# Designing a minibinder for a NusG-like domain

The target is a NusG-like N-terminal domain-containing protein from Enterobacterales.

Target sequence: MDQFCAKRLKMNIEAVSNQQWYLALYISGGKNRENLFDWLHDRRVTPWTPLSLTQIRRADAPHLFRKRVATVFPGYFFLKANFEFQKIDMIRSHSAFCDFVKFGSKISPVNTKLVEALMKKYPDPTHHPAARAELEAASDIWLTKSQYRRLTQIDKINHPVSRTAMLFEMITHADTWGF

Starting binder: QQEQLKLLLEMAENQLSIAKRPMRKLRRRKAASDDDDDDDDLEEMERNIEEQMSDAIQLIKMFQEQLNQ

Predicted structure:
Amino acid sequence: MDQFCAKRLKMNIEAVSNQQWYLALYISGGKNRENLFDWLHDRRVTPWTPLSLTQIRRADAPHLFRKRVATVFPGYFFLKANFEFQKIDMIRSHSAFCDFVKFGSKISPVNTKLVEALMKKYPDPTHHPAARAELEAASDIWLTKSQYRRLTQIDKINHPVSRTAMLFEMITHADTWGF
Amino acid sequence: QQEQLKLLLEMAENQLSIAKRPMRKLRRRKAASDDDDDDDDLEEMERNIEEQMSDAIQLIKMFQEQLNQ
């Protein structure tokens, strides 16, 4: 393998190596999430957001229920990137992308074990290919009783804004929960 | 504890601030748009951005109330 081919292989490996998770906002509605996620995936940015199955009353038969996929934290998603290779300005260019959530006035990484714990709790019912490897890896992690108990509290919160507040608390207190 | 609430409040304020940028871009797209189907999509996006801003305001209030206790 000549020097040119070895340099290109090293750059390709580095493009997906040393990626970190970040929290971001997107504009929900229609096919925005699916379109944004496909677009990011094509560009080596791994998007993911917790989804859950919920029951809603049928419009044509209100005494019956059907299952519907809903976002656990509406308007939020996680993305895995290395900004040396997946540039922030490129990510910001998609029309459905709002911006990264900051804390401490910086775009700070989210603890990887916390994201994996959320992935274990919320396996993707749609089987979207973008985060398949990450979801598979997360299914094998071990959670302490305290971590498991904290994650199950999310389901007890009915109001989406209150669930989002809990997400913020989990991100800022990750060390307290052993993540 | 109080320091963590201040960080949570900062995150909520950041959420409000970042929603304003897409709103300005959306207004420019609507002014330049000559496609009726594009207008319906832009109205849905505007409504959703307004909802995100309202959610951020609620988060700010929640954390401010906790901080003031």
């Amino acid at each position: 393998m000549d020097q040119f081919c070895a340099k290109r292989l090293k750059m390709n490996i580095e493009a997906v190596s040393n990626q970190q998770w970040y929290l971001a906002l997107y504009i929900s509605g229609g096919k925005n999430r699916e379109n944004l996620f496909d677009w990011l995936h094509d560009r080596r940015v791994t998007p993911w957001t917790p989804l859950s199955l919920t029951q809603i009353r049928r419009a044509d038969a209100p005494h019956l229920f059907r299952k519907r996929v809903a976002t656990v934290f509406p308007g939020y998603f996680f993305l895995k990137a290395n900004f040396e290779f997946q540039k922030i300005d490129m990510i910001r260019s998609h029309s459905a992308f709002c911006d990264f959530v900051k804390f401490g006035s910086k775009i700070s990484p989210v603890n990887t074990k916390l994201v994996e714990a959320l992935m274990k709790k919320y396996p993707d019912p749609t089987h979207h290919p973008a985060a398949r490897a990450e979801l598979e890896a997360a299914s094998d992690i071990w959670l302490t009783k305290s971590q498991y108990r904290r994650l199950t509290q999310i389901d007890k919160i009915n109001h989406p804004v209150s669930r989002t507040a809990m997400l913020f608390e989990m991100i800022t207190h990750a060390d307290t929960w052993g993540f | 504890q109080q320091e963590q609430l201040k960080l949570l409040l900062e995150m909520a304020e950041n959420q409000l601030s970042i929603a304003k940028r897409p709103m300005r871009k959306l207004r420019r797209r609507k002014a330049a748009s000559d496609d009726d189907d594009d207008d319906d999509d832009l109205e849905e996006m505007e409504r959703n951005i307004e909802e995100q801003m309202s959610d951020a305001i609620q988060l700010i209030k929640m954390f401010q109330e906790q901080l003031n206790q």

All structures and binding outcomes here are computed predictions, not measurements.

## Round 1

The starting binder, our first reference, receives L7->Q + L8->Y + M11->L. On the target, L7 touches T172; L8 touches F168, E169 and T172; and M11 touches F103 and F168.

The combination is predicted to destabilize the complex greatly. Q7 disengages, Y8 trades F168 and T172 for a hydrogen bond to target H173, and L11 keeps methionine's partners. Binder N14 also loses its backbone hydrogen bond to target K102. Reduced nonpolar contact may contribute.

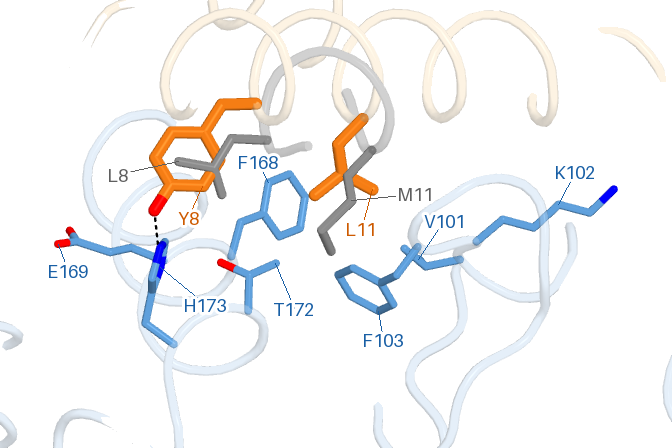
M11->L and L8->Y near target F103, F168 and H173, with old side chains gray, new ones orange and target residues blue. Throughout, dashed lines are the polar contacts of just the one model drawn; the text counts only contacts that most of the models share.

## Round 2

Next comes M11->L + K25->R. M11 lies against the target's F103 and F168, while binder K25 has no lasting partner.

Affinity is expected to fall sharply. L11 retains both aromatic rings and R25 hydrogen-bonds to the target's S95 backbone, but binder N14 and E44 lose their backbone hydrogen bonds. These distant losses may outweigh the gain.

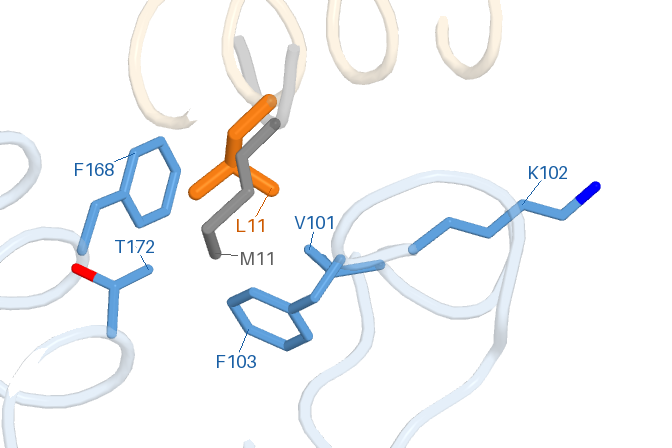
M11->L beside target F103 and F168.

## Round 3

In L8->A + A12->E + N48->L, the original L8 contacts target F168, E169 and T172, A12 grazes F168, and N48 hydrogen-bonds to the S28 backbone.

The predicted effect is strongly negative. The binder shifts: A8 loses contact, E12 hydrogen-bonds to target Y76, and L48 rests on target G29. Alanine is probably too short to replace L8, and leucine's side chain cannot supply asparagine's hydrogen bond.

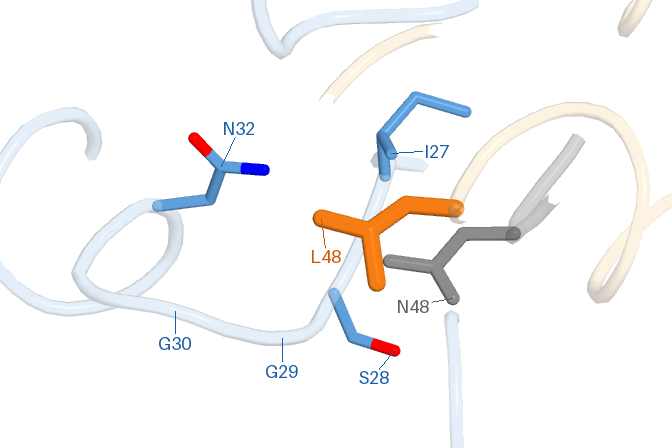
N48->L beside target S28 and G29.

## Round 4

This round tests L7->F + E10->H + I18->V. L7 meets target T172, E10 hydrogen-bonds to the S105 backbone, and I18 sits against L25 and D99.

Binding is predicted to weaken greatly. F7 adds target F103 and G104, but H10 finds no partner, V18 exchanges L25 for C98, and binder N14 leaves K102. The larger ring apparently cannot offset these losses.

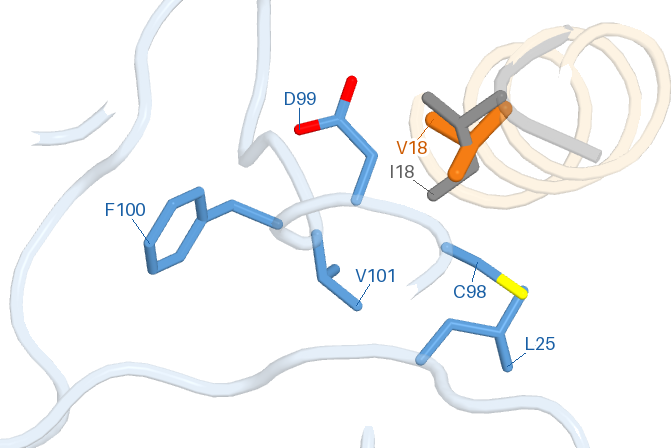
I18->V near target L25, C98 and D99.

## Round 5

The mutations are E10->D + E44->D + L59->Y. The two glutamates hydrogen-bond to the target backbone at S105 and G30, respectively, and L59 contacts V161, A165 and F168.

A large destabilization is predicted. Both aspartates lose those bonds, plausibly because they keep the charge but lack the reach. Y59 exchanges target A165 for T164, so its bulk may also matter.

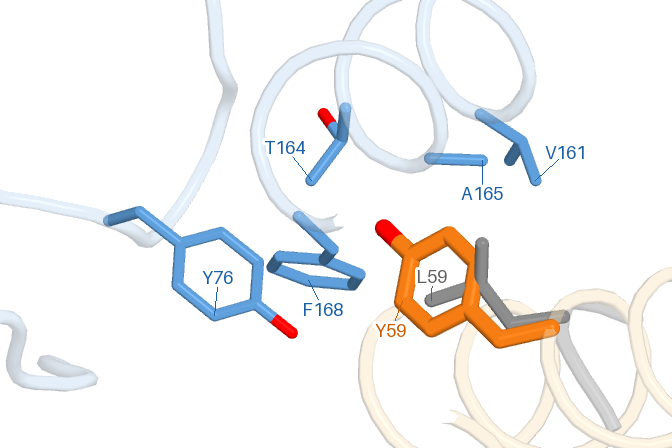
L59->Y among target V161, T164, A165 and F168.

## Round 6

Here we have M11->L + P22->A. M11 touches target F103 and F168, and P22 touches C98.

Predicted affinity is essentially unchanged, so the reference stays. L11 preserves its contacts, while A22 only brushes C98. Leucine therefore seems tolerable at position 11, which points toward the accompanying mutations in rounds 1 and 2.

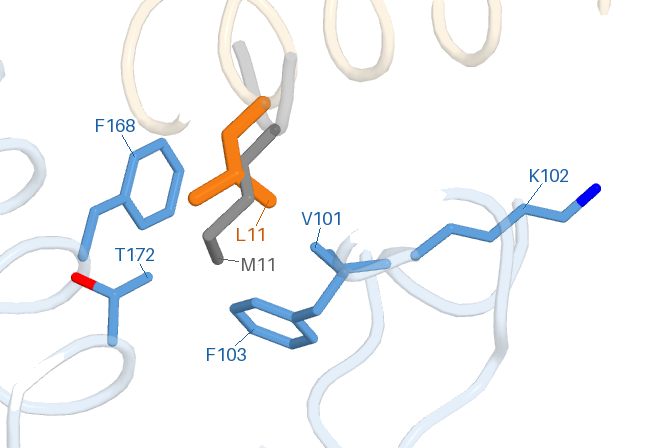
M11->L with target F103, F168 and T172.

## Round 7

E10->M + L59->F replaces the hydrogen-bond partner of target S105 and the leucine against V161, A165 and F168.

The pair is expected to reduce affinity severely. No reliable bound arrangement emerges, so there are no contacts to explain the result. As in round 5, an aromatic residue at 59 accompanies a change at 10, leaving their effects entangled.

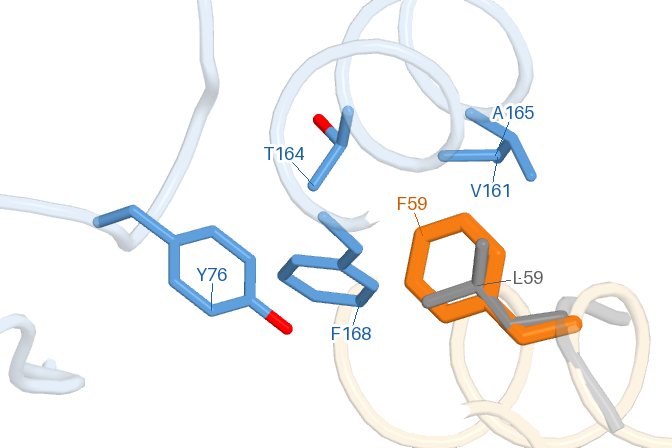
L59->F with target V161, A165 and F168.

## Round 8

Consider R21->Q + E44->S. R21 lies near the similarly charged target R92, while E44 touches G29 and hydrogen-bonds to the G30 backbone.

The complex is predicted to be much less stable. Neither new residue holds a contact. Removing possible repulsion is evidently insufficient, and serine, like aspartate, may be too short to reach the target's glycine loop.

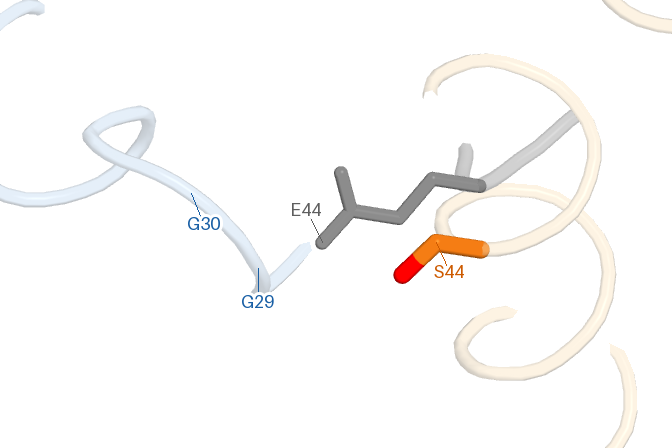
E44->S beside target G29 and G30.

## Round 9

L7->V + E10->I alters the contact with target T172 and the hydrogen bond to S105.

The predicted effect is negative. V7 only skims T172, and I10 lies against target G104. Trading a hydrogen bond for nonpolar contact may be costly, and both β-branched residues are less suited to a helix.

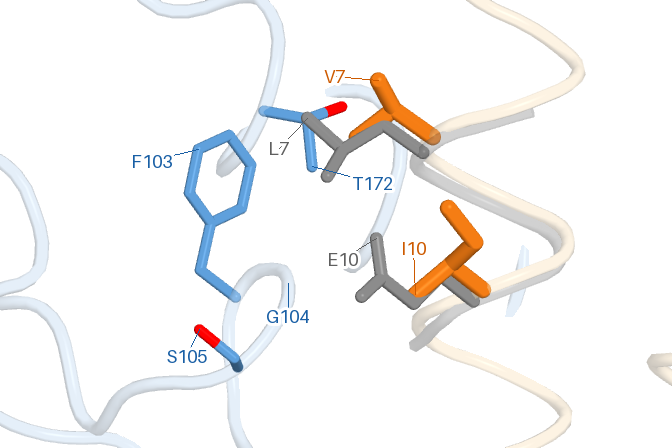
L7->V and E10->I near target G104, S105 and T172.

## Round 10

We turn to E10->N + N14->D + Q58->M. E10 and N14 hydrogen-bond to the target backbone at S105 and K102, respectively, and Q58 touches V161.

These mutations are predicted to weaken binding. M58 adds target H159, but N10 disengages and D14 scarcely reaches K102. Aspartate lacks asparagine's donor group, which could explain its lost backbone bond despite the attractive lysine nearby.

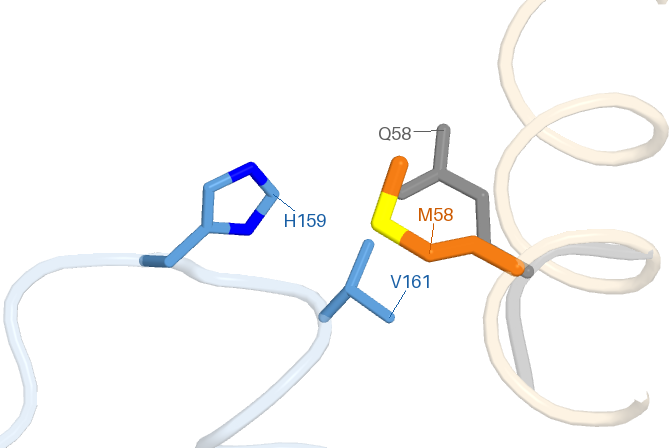
Q58->M beside target H159 and V161.

## Round 11

In L7->R + R29->A + D41->H, only L7 starts with a steady target partner, T172.

Expected affinity drops steeply. R7 moves to target F103, binder A29 stays free, and H41 grazes target N32. Binder Q15 leaves Y76, and N14 loses its K102 hydrogen bond, suggesting a disturbance along the first helix.

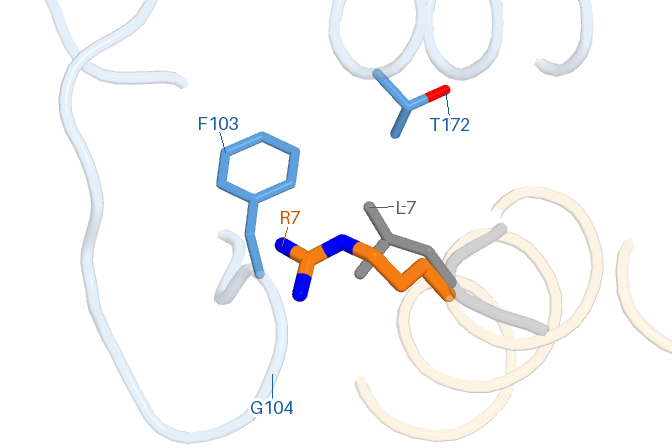
L7->R near target F103, G104 and T172.

## Round 12

The set is L7->Q + N14->Q + Q15->E. L7 touches target T172, N14 hydrogen-bonds to the K102 backbone, and Q15 hydrogen-bonds to Y76.

It is predicted to destabilize the complex. Yet all these interactions survive, and E15 adds target L25, although binder L59 loses F168. The contacts offer no clear explanation; placing a charge beside nonpolar residues is one possible cost.

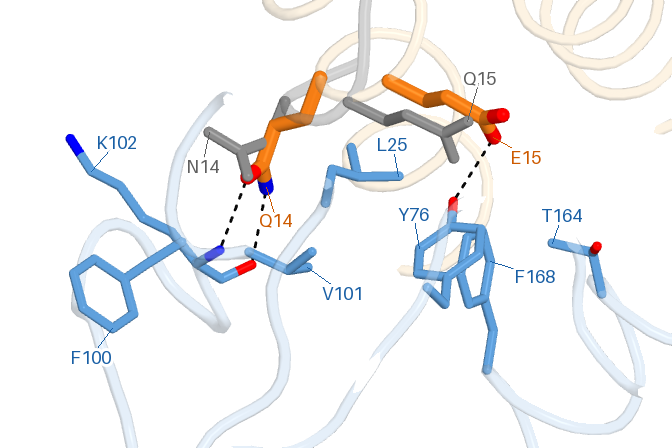
Q15->E and N14->Q near target L25, Y76 and K102.

## Round 13

Now take M11->L + Q15->A + S17->D. M11 contacts target F103 and F168, Q15 hydrogen-bonds to Y76, and S17 has no steady partner.

This is expected to enhance affinity, and all three mutations enter the new reference. L11 adds target T172, A15 lightly touches L25, Y76 and F168, and D17 stays free. Binder Q52 gains hydrogen bonds to target S28, while E44 loses its bond to G30. A small side chain at 15 may let the helix settle better, but no mutation can be credited alone.

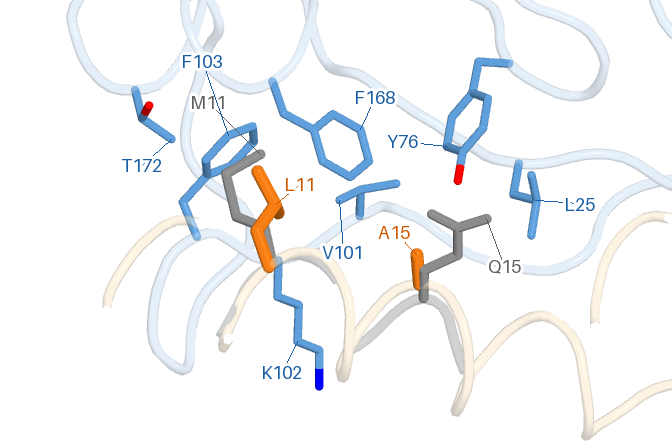
M11->L and Q15->A near target L25, Y76, F103 and F168.

## Round 14

The updated reference receives L7->Q + P22->A. L7 now has no lasting target contact, and P22 touches I27 and C98.

Binding is predicted to strengthen, so this design becomes the reference. Q7 brushes target T172 and H173, and A22 keeps C98. Binder E44 regains G30 and M45 regains I27, while Q52 gives up S28. Glutamine may suit an exposed position, and alanine generally favors helices more than proline. Both appeared earlier without a predicted gain, so context probably matters.

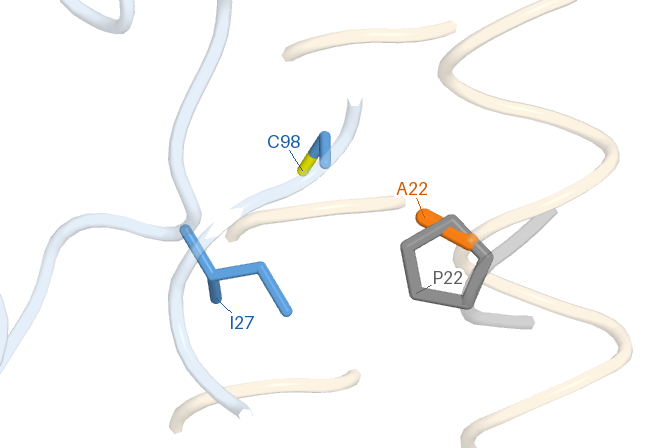
P22->A beside target I27 and C98.

## Round 15

The mutations are I18->R + R21->F + L59->V. In this reference, I18 contacts target L25, C98, D99 and V101; R21 forms a salt bridge with D99; and L59 touches V161, T164, A165 and F168.

The predicted effect is strongly negative. R18 takes over the salt bridge but loses C98 and V101, F21 has no partner, and V59 keeps leucine's neighbors. Relocating the charge probably sacrifices useful nonpolar packing.

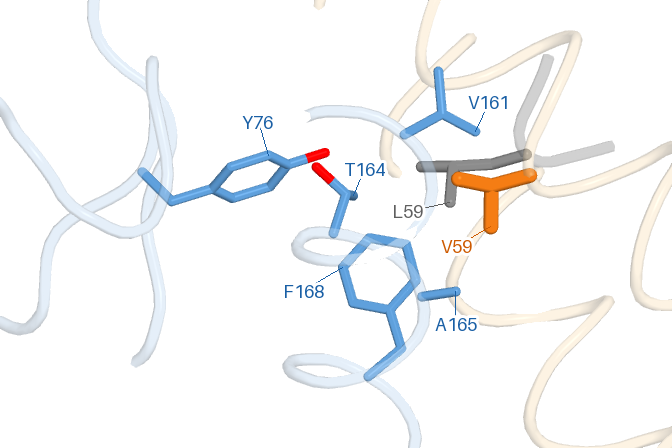
L59->V among target V161, T164, A165 and F168.

## What the predictions favor

The best design comes from round 14 and carries L7->Q + M11->L + Q15->A + S17->D + P22->A. It is predicted to bind much more strongly than the start, with a confidently modelled interface.

Final binder: QQEQLKQLLELAENALDIAKRAMRKLRRRKAASDDDDDDDDLEEMERNIEEQMSDAIQLIKMFQEQLNQ

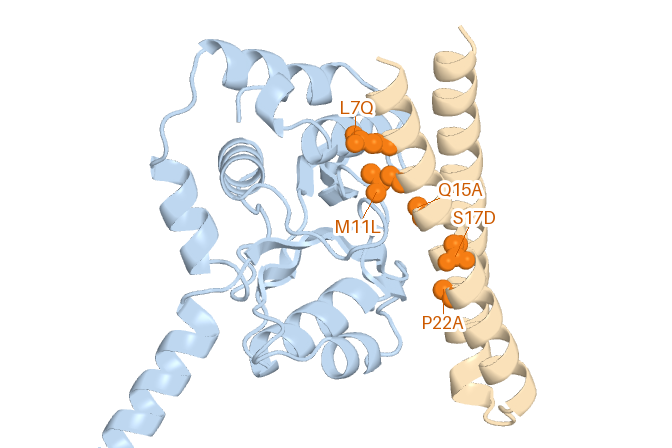
The final complex, with the target pale blue, the binder pale orange and side chains that differ from the start as orange spheres.

The predictions favor aliphatic and aromatic side chains in particular places. Binder L8, L11, L59 and F63 surround target F168, with L11 also meeting F103 and L59 meeting V161 and A165. Binder I18 covers target L25, C98 and V101, while M45 and I49 lie against I27.

Polar positions appear to need the right reach and hydrogen-bonding groups. Binder N14, E44, N48 and Q52 engage the target backbone at K102, G30, S28 and Y26, respectively, and R21 pairs with target D99. Alanine is favored at 15 and 22 alongside Q7, L11 and D17.

The predictions argue against shortening E44, replacing E10, putting a charge at 14 or 18, and exchanging L8 or L59 for smaller or aromatic residues. Because mutations always came in combination, these are tendencies rather than isolated effects.